The target is an EthD domain-containing protein from Pseudomonadota.

Target sequence: MIRVTVSYPPHEGYRFDHSYYQGAHARLIRERLGAHGLLKLEIDQTLHERGDTLPASVAAAHLFFDDLDTFKAAMGAEGKALGADCPHYTDIAPVVLVSQVVG

Starting antibody Fv, numbered sequentially along each chain: VH: EVQLVQSGAEVKKPGSSVKVSCKASGGDIFGDSISWVRQAPGQGLEWMGGIIVMFGMINYAQKFQGRVTITADESTSTAYMELSSLRSEDTAVYYCARENILLYNSPDSVPSWGQGTLVTVSS VL: NFMLTQPHSVSESPGKTVTISCTRSSGNIRRSDVYWYQQRPGSAPTTVIYRNSNRPSGVPDRFSGSIDSSSNSASLTISGLKTEDEADYYCQSYDYSLNTWVFGGGTKLTVL

The predicted pose of the binder on its target:
Amino acid sequence: MIRVTVSYPPHEGYRFDHSYYQGAHARLIRERLGAHGLLKLEIDQTLHERGDTLPASVAAAHLFFDDLDTFKAAMGAEGKALGADCPHYTDIAPVVLVSQVVG
Amino acid sequence: EVQLVQSGAEVKKPGSSVKVSCKASGGDIFGDSISWVRQAPGQGLEWMGGIIVMFGMINYAQKFQGRVTITADESTSTAYMELSSLRSEDTAVYYCARENILLYNSPDSVPSWGQGTLVTVSS
Amino acid sequence: NFMLTQPHSVSESPGKTVTISCTRSSGNIRRSDVYWYQQRPGSAPTTVIYRNSNRPSGVPDRFSGSIDSSSNSASLTISGLKTEDEADYYCQSYDYSLNTWVFGGGTKLTVL
Repeated sequence: MIRVTVSYPPHEGYRFDHSYYQGAHARLIRERLGAHGLLKLEIDQTLHERGDTLPASVAAAHLFFDDLDTFKAAMGAEGKALGADCPHYTDIAPVVLVSQVVG
Repeated sequence: EVQLVQSGAEVKKPGSSVKVSCKASGGDIFGDSISWVRQAPGQGLEWMGGIIVMFGMINYAQKFQGRVTITADESTSTAYMELSSLRSEDTAVYYCARENILLYNSPDSVPSWGQGTLVTVSS
Repeated sequence: NFMLTQPHSVSESPGKTVTISCTRSSGNIRRSDVYWYQQRPGSAPTTVIYRNSNRPSGVPDRFSGSIDSSSNSASLTISGLKTEDEADYYCQSYDYSLNTWVFGGGTKLTVL
């Protein structure tokens, strides 16, 4: 089982709509990837302490799949539709980390 | 190791278009962010635009907005850059560069470059 | 919406140390990672530093990268200069506000 973490590293003046991300975008992920082997979806909103520094990421989605080939096939089918929704909630370019779940 | 092999040099007339290809060999481009960078004779590197392949997310430098089109074909592991309405100032070597974003913070995220494609715009 | 400013040229003798600066015009230099590329005449660029201070495999340890928040700049330092280090050097960073990559103007290093 793998975890794919899609996260959003902020910049000064970034835009991120957490309500849209947790609502409409999360629903789009489940609708589009649910038939393509998505096992679980977890959505993070970063806990941010007061201060002058921005966090490493403001939000994340954790997508669980059986393996990398399943994730690649899912994104081959639906990745563009998910990417096209990004401007509705953010101007941040996402970064992607793929992990083997071992614990 | 994934290697980027670009299409050959081209000579173009003003007002025409050019489409440069960048083929990845030894792997696919699914997890790649692919950039297009040009270098005019005696000048520095200039970022033109890029694509995050798995999301189909494309961004262009403002200077090239409206003249540049970046695409990718995952079935052939090939990225393309098309520049339209060519002028003499577009004479440059055009590079593609890749960074794999699926393994962020790994040695595989080190940018690698294609060999470059000379495009000469002359009347 | 920011620029990266590098010196146009630097020159040093073999065996000495050179530092090439890369100053960000607006916003904090630490907001995005800095990359450094070496380009010899007639060749494609190659990466000598990625993500501020990391060396790719095969890059000599005499190449180092650093960030100075107080001057809002990155630096490439090359110690024990060799004639083969003669090249153009570019810094690069990401502009999250425009979702674009920004190159510095480049620095010509001459080893005499």

Structures and outcomes alike were computed rather than measured, with each effect reflecting a model's assessment of the predicted interface.

## Round 1: Leucine at VH 57

Mutating VH methionine 57 to leucine, in CDR-H2, left the ranking about the same, and the starting design remained the reference. Leucine rested against target Gly83, Cys86 and Pro94, just as methionine had, although VH Leu102 lost contact with target Val98. This patch, where a helix meets a loop, appeared to accept either of these similarly sized nonpolar side chains.

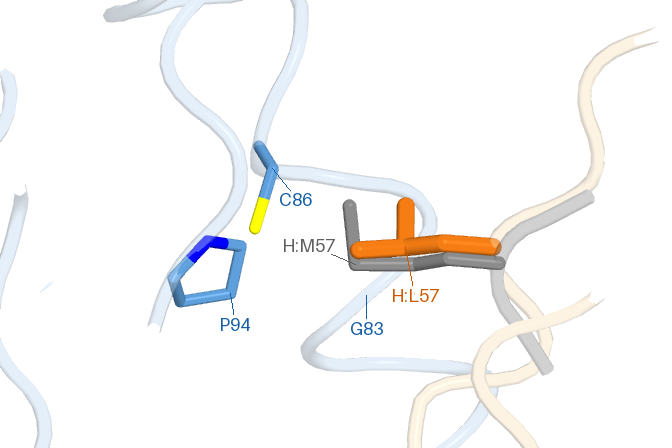
VH methionine 57 to leucine, with the old side chain in gray, the new one in orange, and target Gly83, Cys86 and Pro94 in blue. In every panel, a dashed line is a polar contact in that particular model; only those that persist from model to model count as bonds in the text.

## Round 2: Phenylalanine at VH 57

Changing VH methionine 57 to phenylalanine was predicted to impair binding and was dropped. The ring lay against target Ala93, giving up Gly83, Cys86 and Pro94, while VH Met54 gained contact with target Phe71. A rigid aromatic group was probably too bulky for the space that methionine and leucine had both occupied.

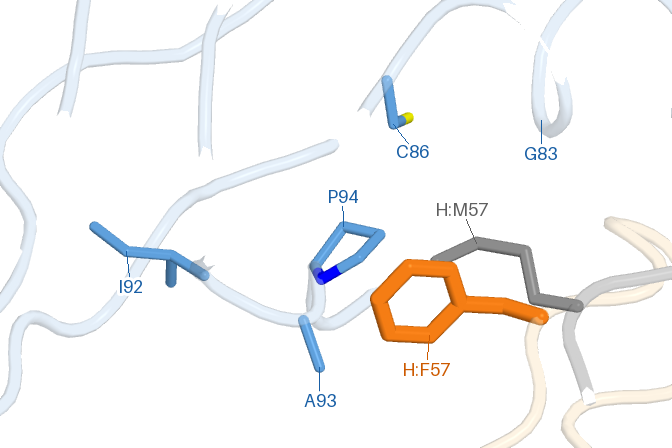
VH methionine 57 to phenylalanine, with target Gly83, Cys86, Ala93 and Pro94.

## Round 3: Arginine at VH 104

With VH tyrosine 104 mutated to arginine, in CDR-H3, the design ranked higher and became the reference. Tyrosine had only grazed target Val96 and Leu97, and arginine sat just as lightly against Val95 and Val96 on the same strand.

The clearer changes lay elsewhere. VH Met54 met target Phe71, VH Leu103 met target Leu68, and VL Tyr96 met target Pro9, while VH Phe30 lost contact with Phe71. Removing the aromatic ring may have let the binder's loops settle differently, since arginine's own contacts explained little.

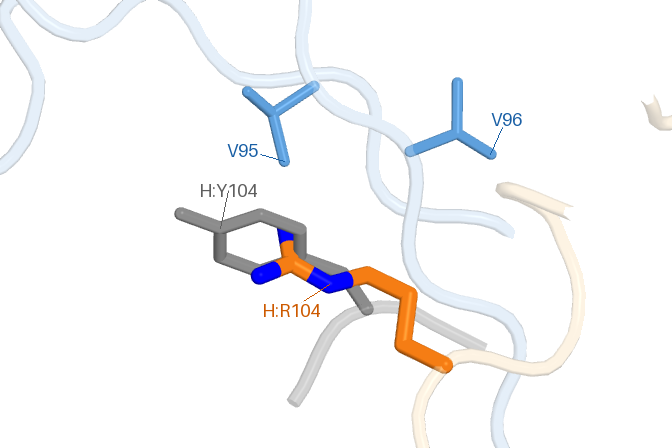
VH tyrosine 104 to arginine, beside target Val95 and Val96.

## Round 4: Isoleucine at VH 56

The mutation of VH glycine 56 to isoleucine, in CDR-H2, made the design less likely to bind, by the model, so glycine stayed. Isoleucine pressed against target Lys80, which glycine had hardly reached. However, hydrogen bonds were lost from VL Arg31 to the backbone of target Pro10 and from the VL Tyr96 backbone to target His11. The added bulk may have shifted the Fv enough to loosen the VL side.

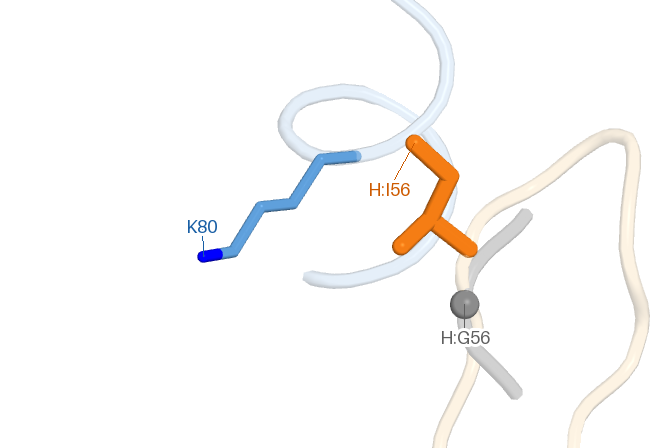
VH glycine 56 to isoleucine, next to target Lys80.

## Round 5: Serine at VL 31

Changing VL arginine 31 to serine, in CDR-L1, had little effect on predicted binding and was not kept. Arginine had hydrogen-bonded to the backbone of target Pro10 and leaned on Leu54, whereas serine made no lasting contact. VL Asn99 also lost its hydrogen bond to target Asp91, and VH Phe30 replaced VH Met54 against target Phe71. The contacts of Arg31 therefore seemed dispensable.

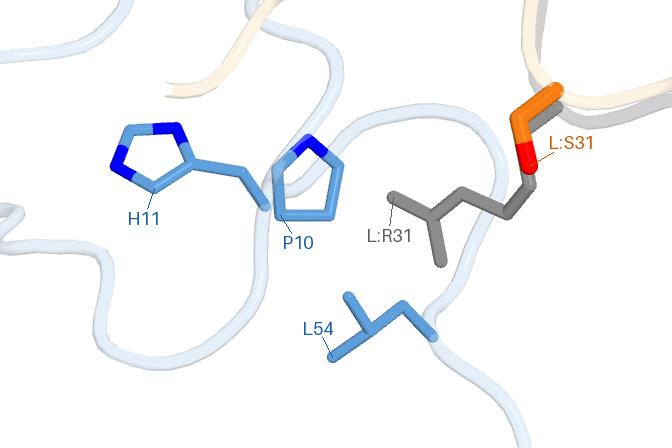
VL arginine 31 to serine, with target Pro10, His11 and Leu54.

## Round 6: Arginine at VL 96

Mutating VL tyrosine 96 to arginine, in CDR-L3, was predicted to improve binding, and this design became the reference. Arginine preserved the contact with target Pro9 and the backbone hydrogen bond to His11, and it also packed against His11. Elsewhere, VH Met54 lost contact with target Phe71. The long, flexible side chain probably followed this target loop more closely than the ring had; no salt bridge appeared to account for the gain.

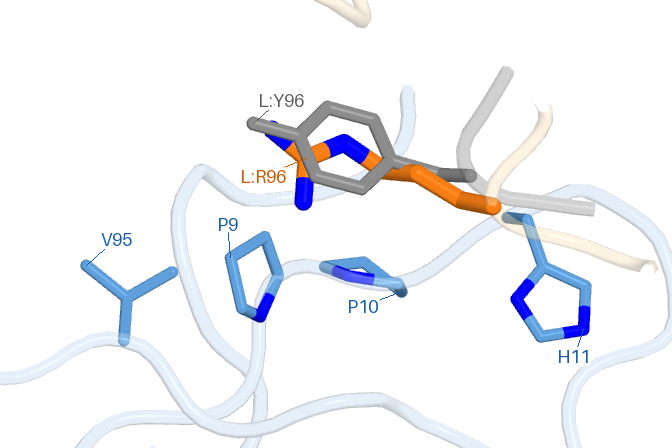
VL tyrosine 96 to arginine, with target Pro9, Pro10, His11 and Val95.

## Round 7: Isoleucine at VL 97

The design ranked lower after VL serine 97 was mutated to isoleucine, also in CDR-L3, and the reference stood. Both residues touched target His11, so the larger one found no new partner, and VH Phe55 lost contact with target Pro94. A bulky hydrophobic group may have been a poor match for this polar part of the target loop.

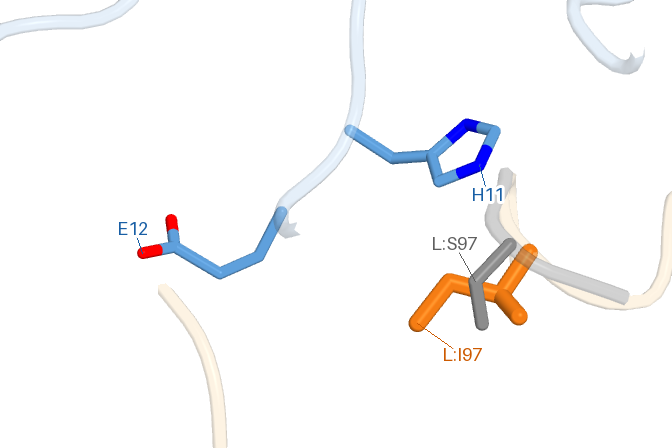
VL serine 97 to isoleucine, near target His11 and Glu12.

## Round 8: Glutamine at VL 97

Changing VL serine 97 to glutamine gave a design that ranked level with the reference and was set aside. Glutamine maintained the contact with target His11, and a salt bridge appeared between VH framework residue Glu74 and target Lys80. The position evidently had room for a longer side chain, at least a flexible, polar one.

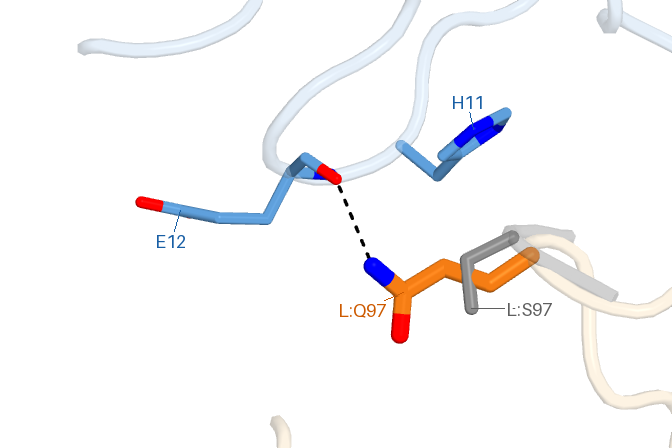
VL serine 97 to glutamine, near target His11 and Glu12.

## Round 9: Glycine at VL 96

With VL arginine 96 mutated to glycine, the design was predicted to bind worse, so arginine was retained. The backbone hydrogen bond to target His11 survived, but the packing against Pro9 and His11 disappeared. A salt bridge gained between VH Glu74 and target Lys80 did not compensate. This suggested that the side chain itself mattered, although glycine may also have made CDR-L3 more mobile.

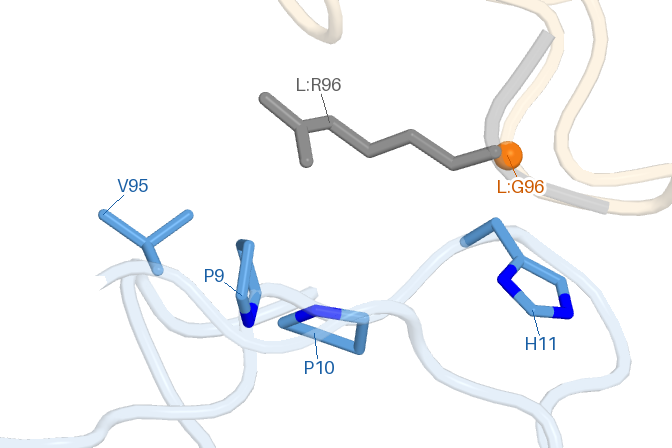
VL arginine 96 to glycine, with target Pro9, Pro10, His11 and Val95.

## Round 10: Alanine at VL 97

Mutating VL serine 97 to alanine left the design about as likely to bind, by the model, and the reference did not change. Alanine still touched target His11, and VH Met54 picked up target Val96. Because alanine is serine without the hydroxyl, that group appeared to contribute little.

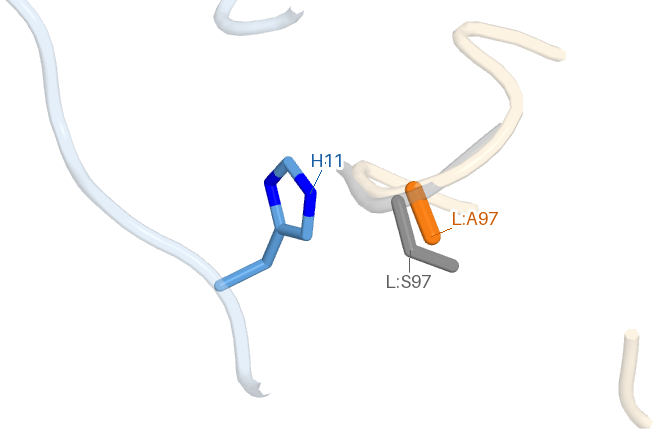
VL serine 97 to alanine, beside target His11.

## Round 11: Glutamine at VH 55

The mutation of VH phenylalanine 55 to glutamine, in CDR-H2, ranked far lower and was discarded. Phenylalanine had spanned Met75 and Gly83 in the target's helical region, Pro94 in a loop and Val96 on a strand. Glutamine only brushed Met75, Gly79, Lys80, Gly83 and Pro94.

New contacts from VH Met54 to target Phe71 and Met75 did not rescue the design. The ring probably served as a hydrophobic anchor, filling a nonpolar site where a smaller amide would pack poorly and be costly to remove from water.

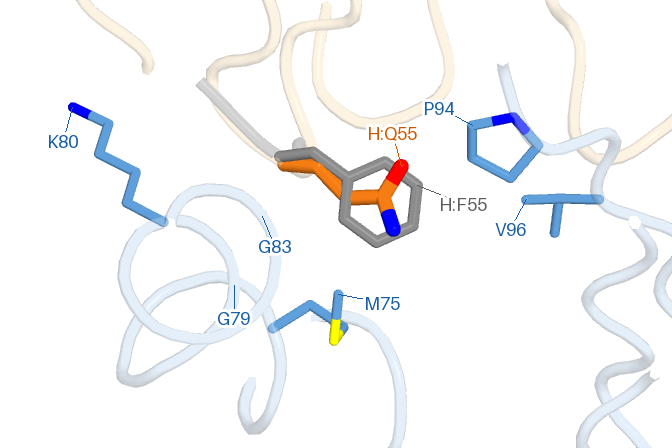
VH phenylalanine 55 to glutamine, among target Met75, Gly79, Lys80, Gly83, Pro94 and Val96.

## Round 12: Tryptophan at VH 103

Predicted binding held steady when VH leucine 103, in CDR-H3, was mutated to tryptophan, and leucine stayed. Tryptophan kept the contact with target Leu68 and extended to Val98, while VH Met54 gained target Met75. There was apparently space for a large ring here, but the extra contact brought no clear benefit.

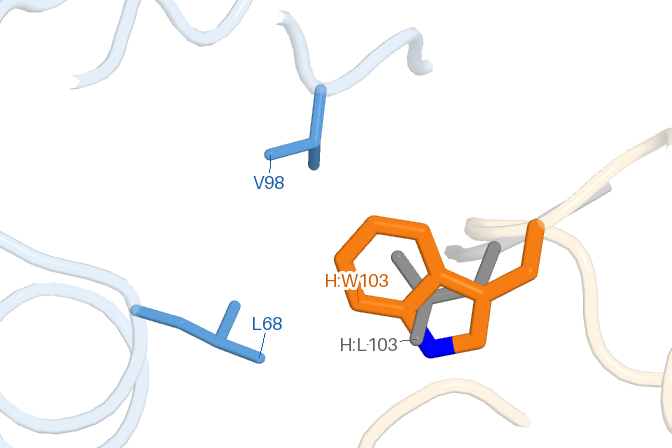
VH leucine 103 to tryptophan, with target Leu68 and Val98.

## Round 13: Valine at VL 31

Changing VL arginine 31 to valine made no clear difference to the ranking and was not carried forward. In this reference, arginine lay against target Leu54 and hydrogen-bonded to the backbones of Leu54 and Pro55. Valine had no persistent contact with the target. As with serine, losing these interactions cost little, perhaps because exposed hydrogen bonds are readily replaced by bonds to water.

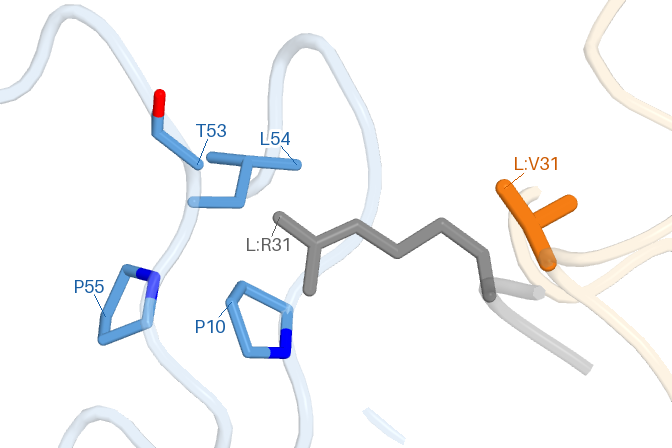
VL arginine 31 to valine, with target Pro10, Thr53, Leu54 and Pro55.

## Round 14: Arginine at VL 99

After VL asparagine 99, in CDR-L3, was mutated to arginine, the design was predicted to bind about as well, and the reference was kept. Asparagine had hydrogen-bonded to the backbone of target Asp91. Arginine bonded to the backbones of both Asp91 and Ile92 and lay along Asp91 and Ala93. Meanwhile, VL Arg96 lost its backbone hydrogen bond to target His11, so gains and losses within CDR-L3 may have cancelled.

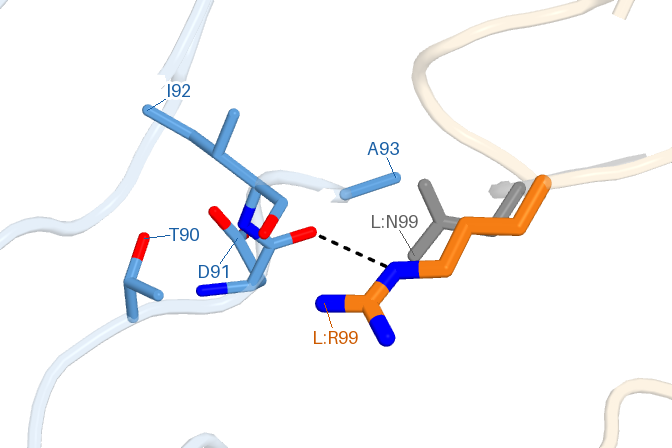
VL asparagine 99 to arginine, with target Thr90, Asp91, Ile92 and Ala93.

## Round 15: Leucine at VL 97

Mutating VL serine 97 to leucine was predicted to impair binding, and serine remained. Leucine touched target His11 as serine had and nothing changed elsewhere, so the contacts did not explain the result. Across the variants at this position, leucine and isoleucine ranked lower while alanine and glutamine were tolerated. That pattern pointed to a penalty for combining bulk with hydrophobicity.

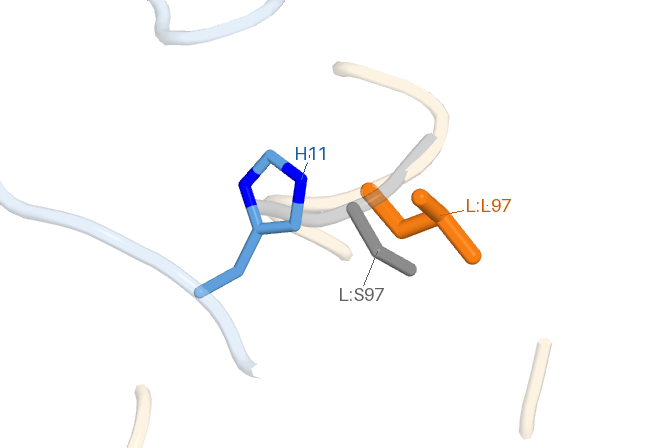
VL serine 97 to leucine, beside target His11.

## Round 16: Leucine at VH 30

Changing VH phenylalanine 30 to leucine, in CDR-H1, made the design more likely to bind, by the model, and it became the reference. Leucine held the contacts with target Lys72 and Met75 and added Gly76. VH Met54 also came against target Phe71 and Met75, and VH Glu74 formed its salt bridge with target Lys80.

The smaller side chain may have let VH sit more snugly along this helical surface. Each of the gains elsewhere had appeared in earlier rounds that did not improve, so none was a sufficient explanation alone.

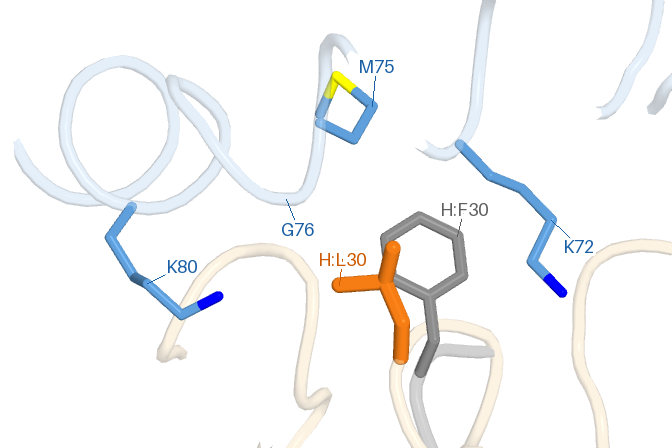
VH phenylalanine 30 to leucine, with target Lys72, Met75, Gly76 and Lys80.

## Round 17: Tyrosine at VH 55

The mutation of VH phenylalanine 55 to tyrosine ranked on a par with the reference and was not adopted. Tyrosine retained target Met75, Gly83 and Pro94, though it no longer packed against Val96. Set beside the large drop with glutamine, this suggested that the site depended on a broad ring and could accommodate an added hydroxyl.

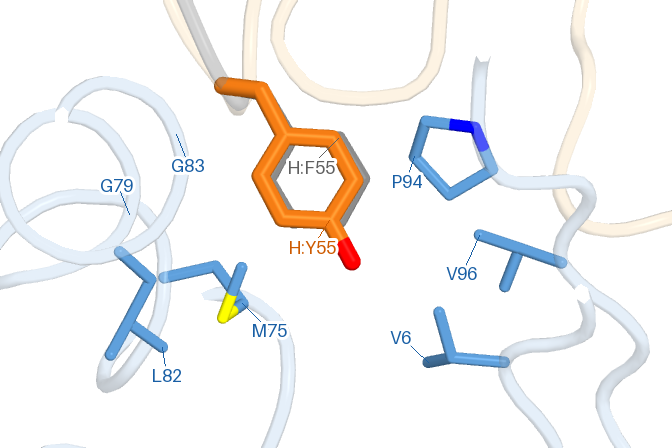
VH phenylalanine 55 to tyrosine, among target residues including Met75, Gly83, Pro94 and Val96.

## Round 18: Isoleucine at VH 104

Mutating VH arginine 104 to isoleucine left predicted binding essentially unchanged, and arginine stayed. In this reference, arginine hydrogen-bonded to the backbone of target Val96, whereas isoleucine merely skimmed Leu97. Neither that bond nor the positive charge seemed necessary, which supported the idea that the gain in round 3 came from removing tyrosine.

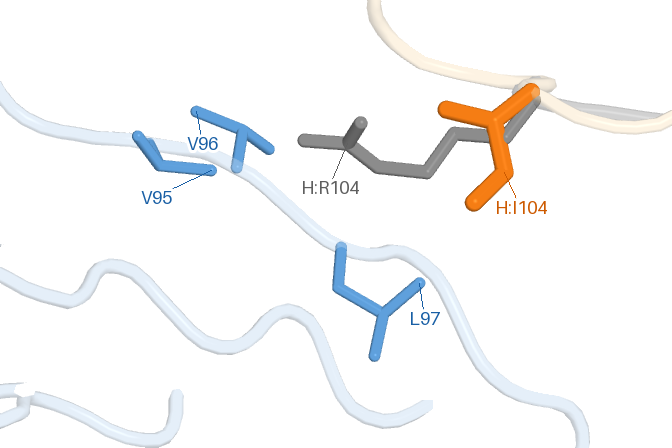
VH arginine 104 to isoleucine, with target Val95, Val96 and Leu97.

## The resulting design

The best design was the reference from round 16, which ranked far higher than the start. It carried VH tyrosine 104 to arginine, VL tyrosine 96 to arginine and VH phenylalanine 30 to leucine, and the model was confident in its interface.

Final sequence: VH: EVQLVQSGAEVKKPGSSVKVSCKASGGDILGDSISWVRQAPGQGLEWMGGIIVMFGMINYAQKFQGRVTITADESTSTAYMELSSLRSEDTAVYYCARENILLRNSPDSVPSWGQGTLVTVSS VL: NFMLTQPHSVSESPGKTVTISCTRSSGNIRRSDVYWYQQRPGSAPTTVIYRNSNRPSGVPDRFSGSIDSSSNSASLTISGLKTEDEADYYCQSYDRSLNTWVFGGGTKLTVL

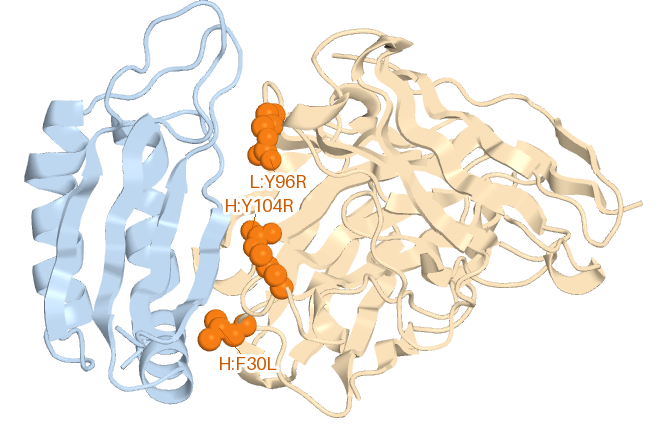
The whole final complex, with the target in pale blue, the binder in pale orange and the side chains that differ from the start as orange spheres.

## What the predictions favored

The predictions favored a mostly nonpolar VH surface against the target's helices and neighboring strand. The clearest preference was for an aromatic ring at VH 55, either phenylalanine or tyrosine, over target Met75, Gly83 and Pro94. Methionine or leucine suited VH 57, glycine suited VH 56, and leucine was preferred to phenylalanine at VH 30. VH Met54, Leu102 and Leu103 completed this surface, with tryptophan also accepted at 103. Salt bridges joined VH Asp28 to target Lys72 and VH Glu74 to target Lys80. The contributions of VH Asp28, Met54, Glu74 and Leu102 were not tested by mutation.

In VL, the model favored arginine at 96, against target Pro9 and His11, with a small or polar residue at 97. VL 31 and VL 99 tolerated the substitutions tried, and VH 104 accepted isoleucine as readily as arginine, so extra hydrogen bonds alone were a poor guide to ranking.

The choices to avoid, by these predictions, were glutamine at VH 55 above all, along with isoleucine at VH 56, phenylalanine at VH 57, tyrosine at VH 104, glycine or tyrosine at VL 96, and bulky aliphatic residues at VL 97.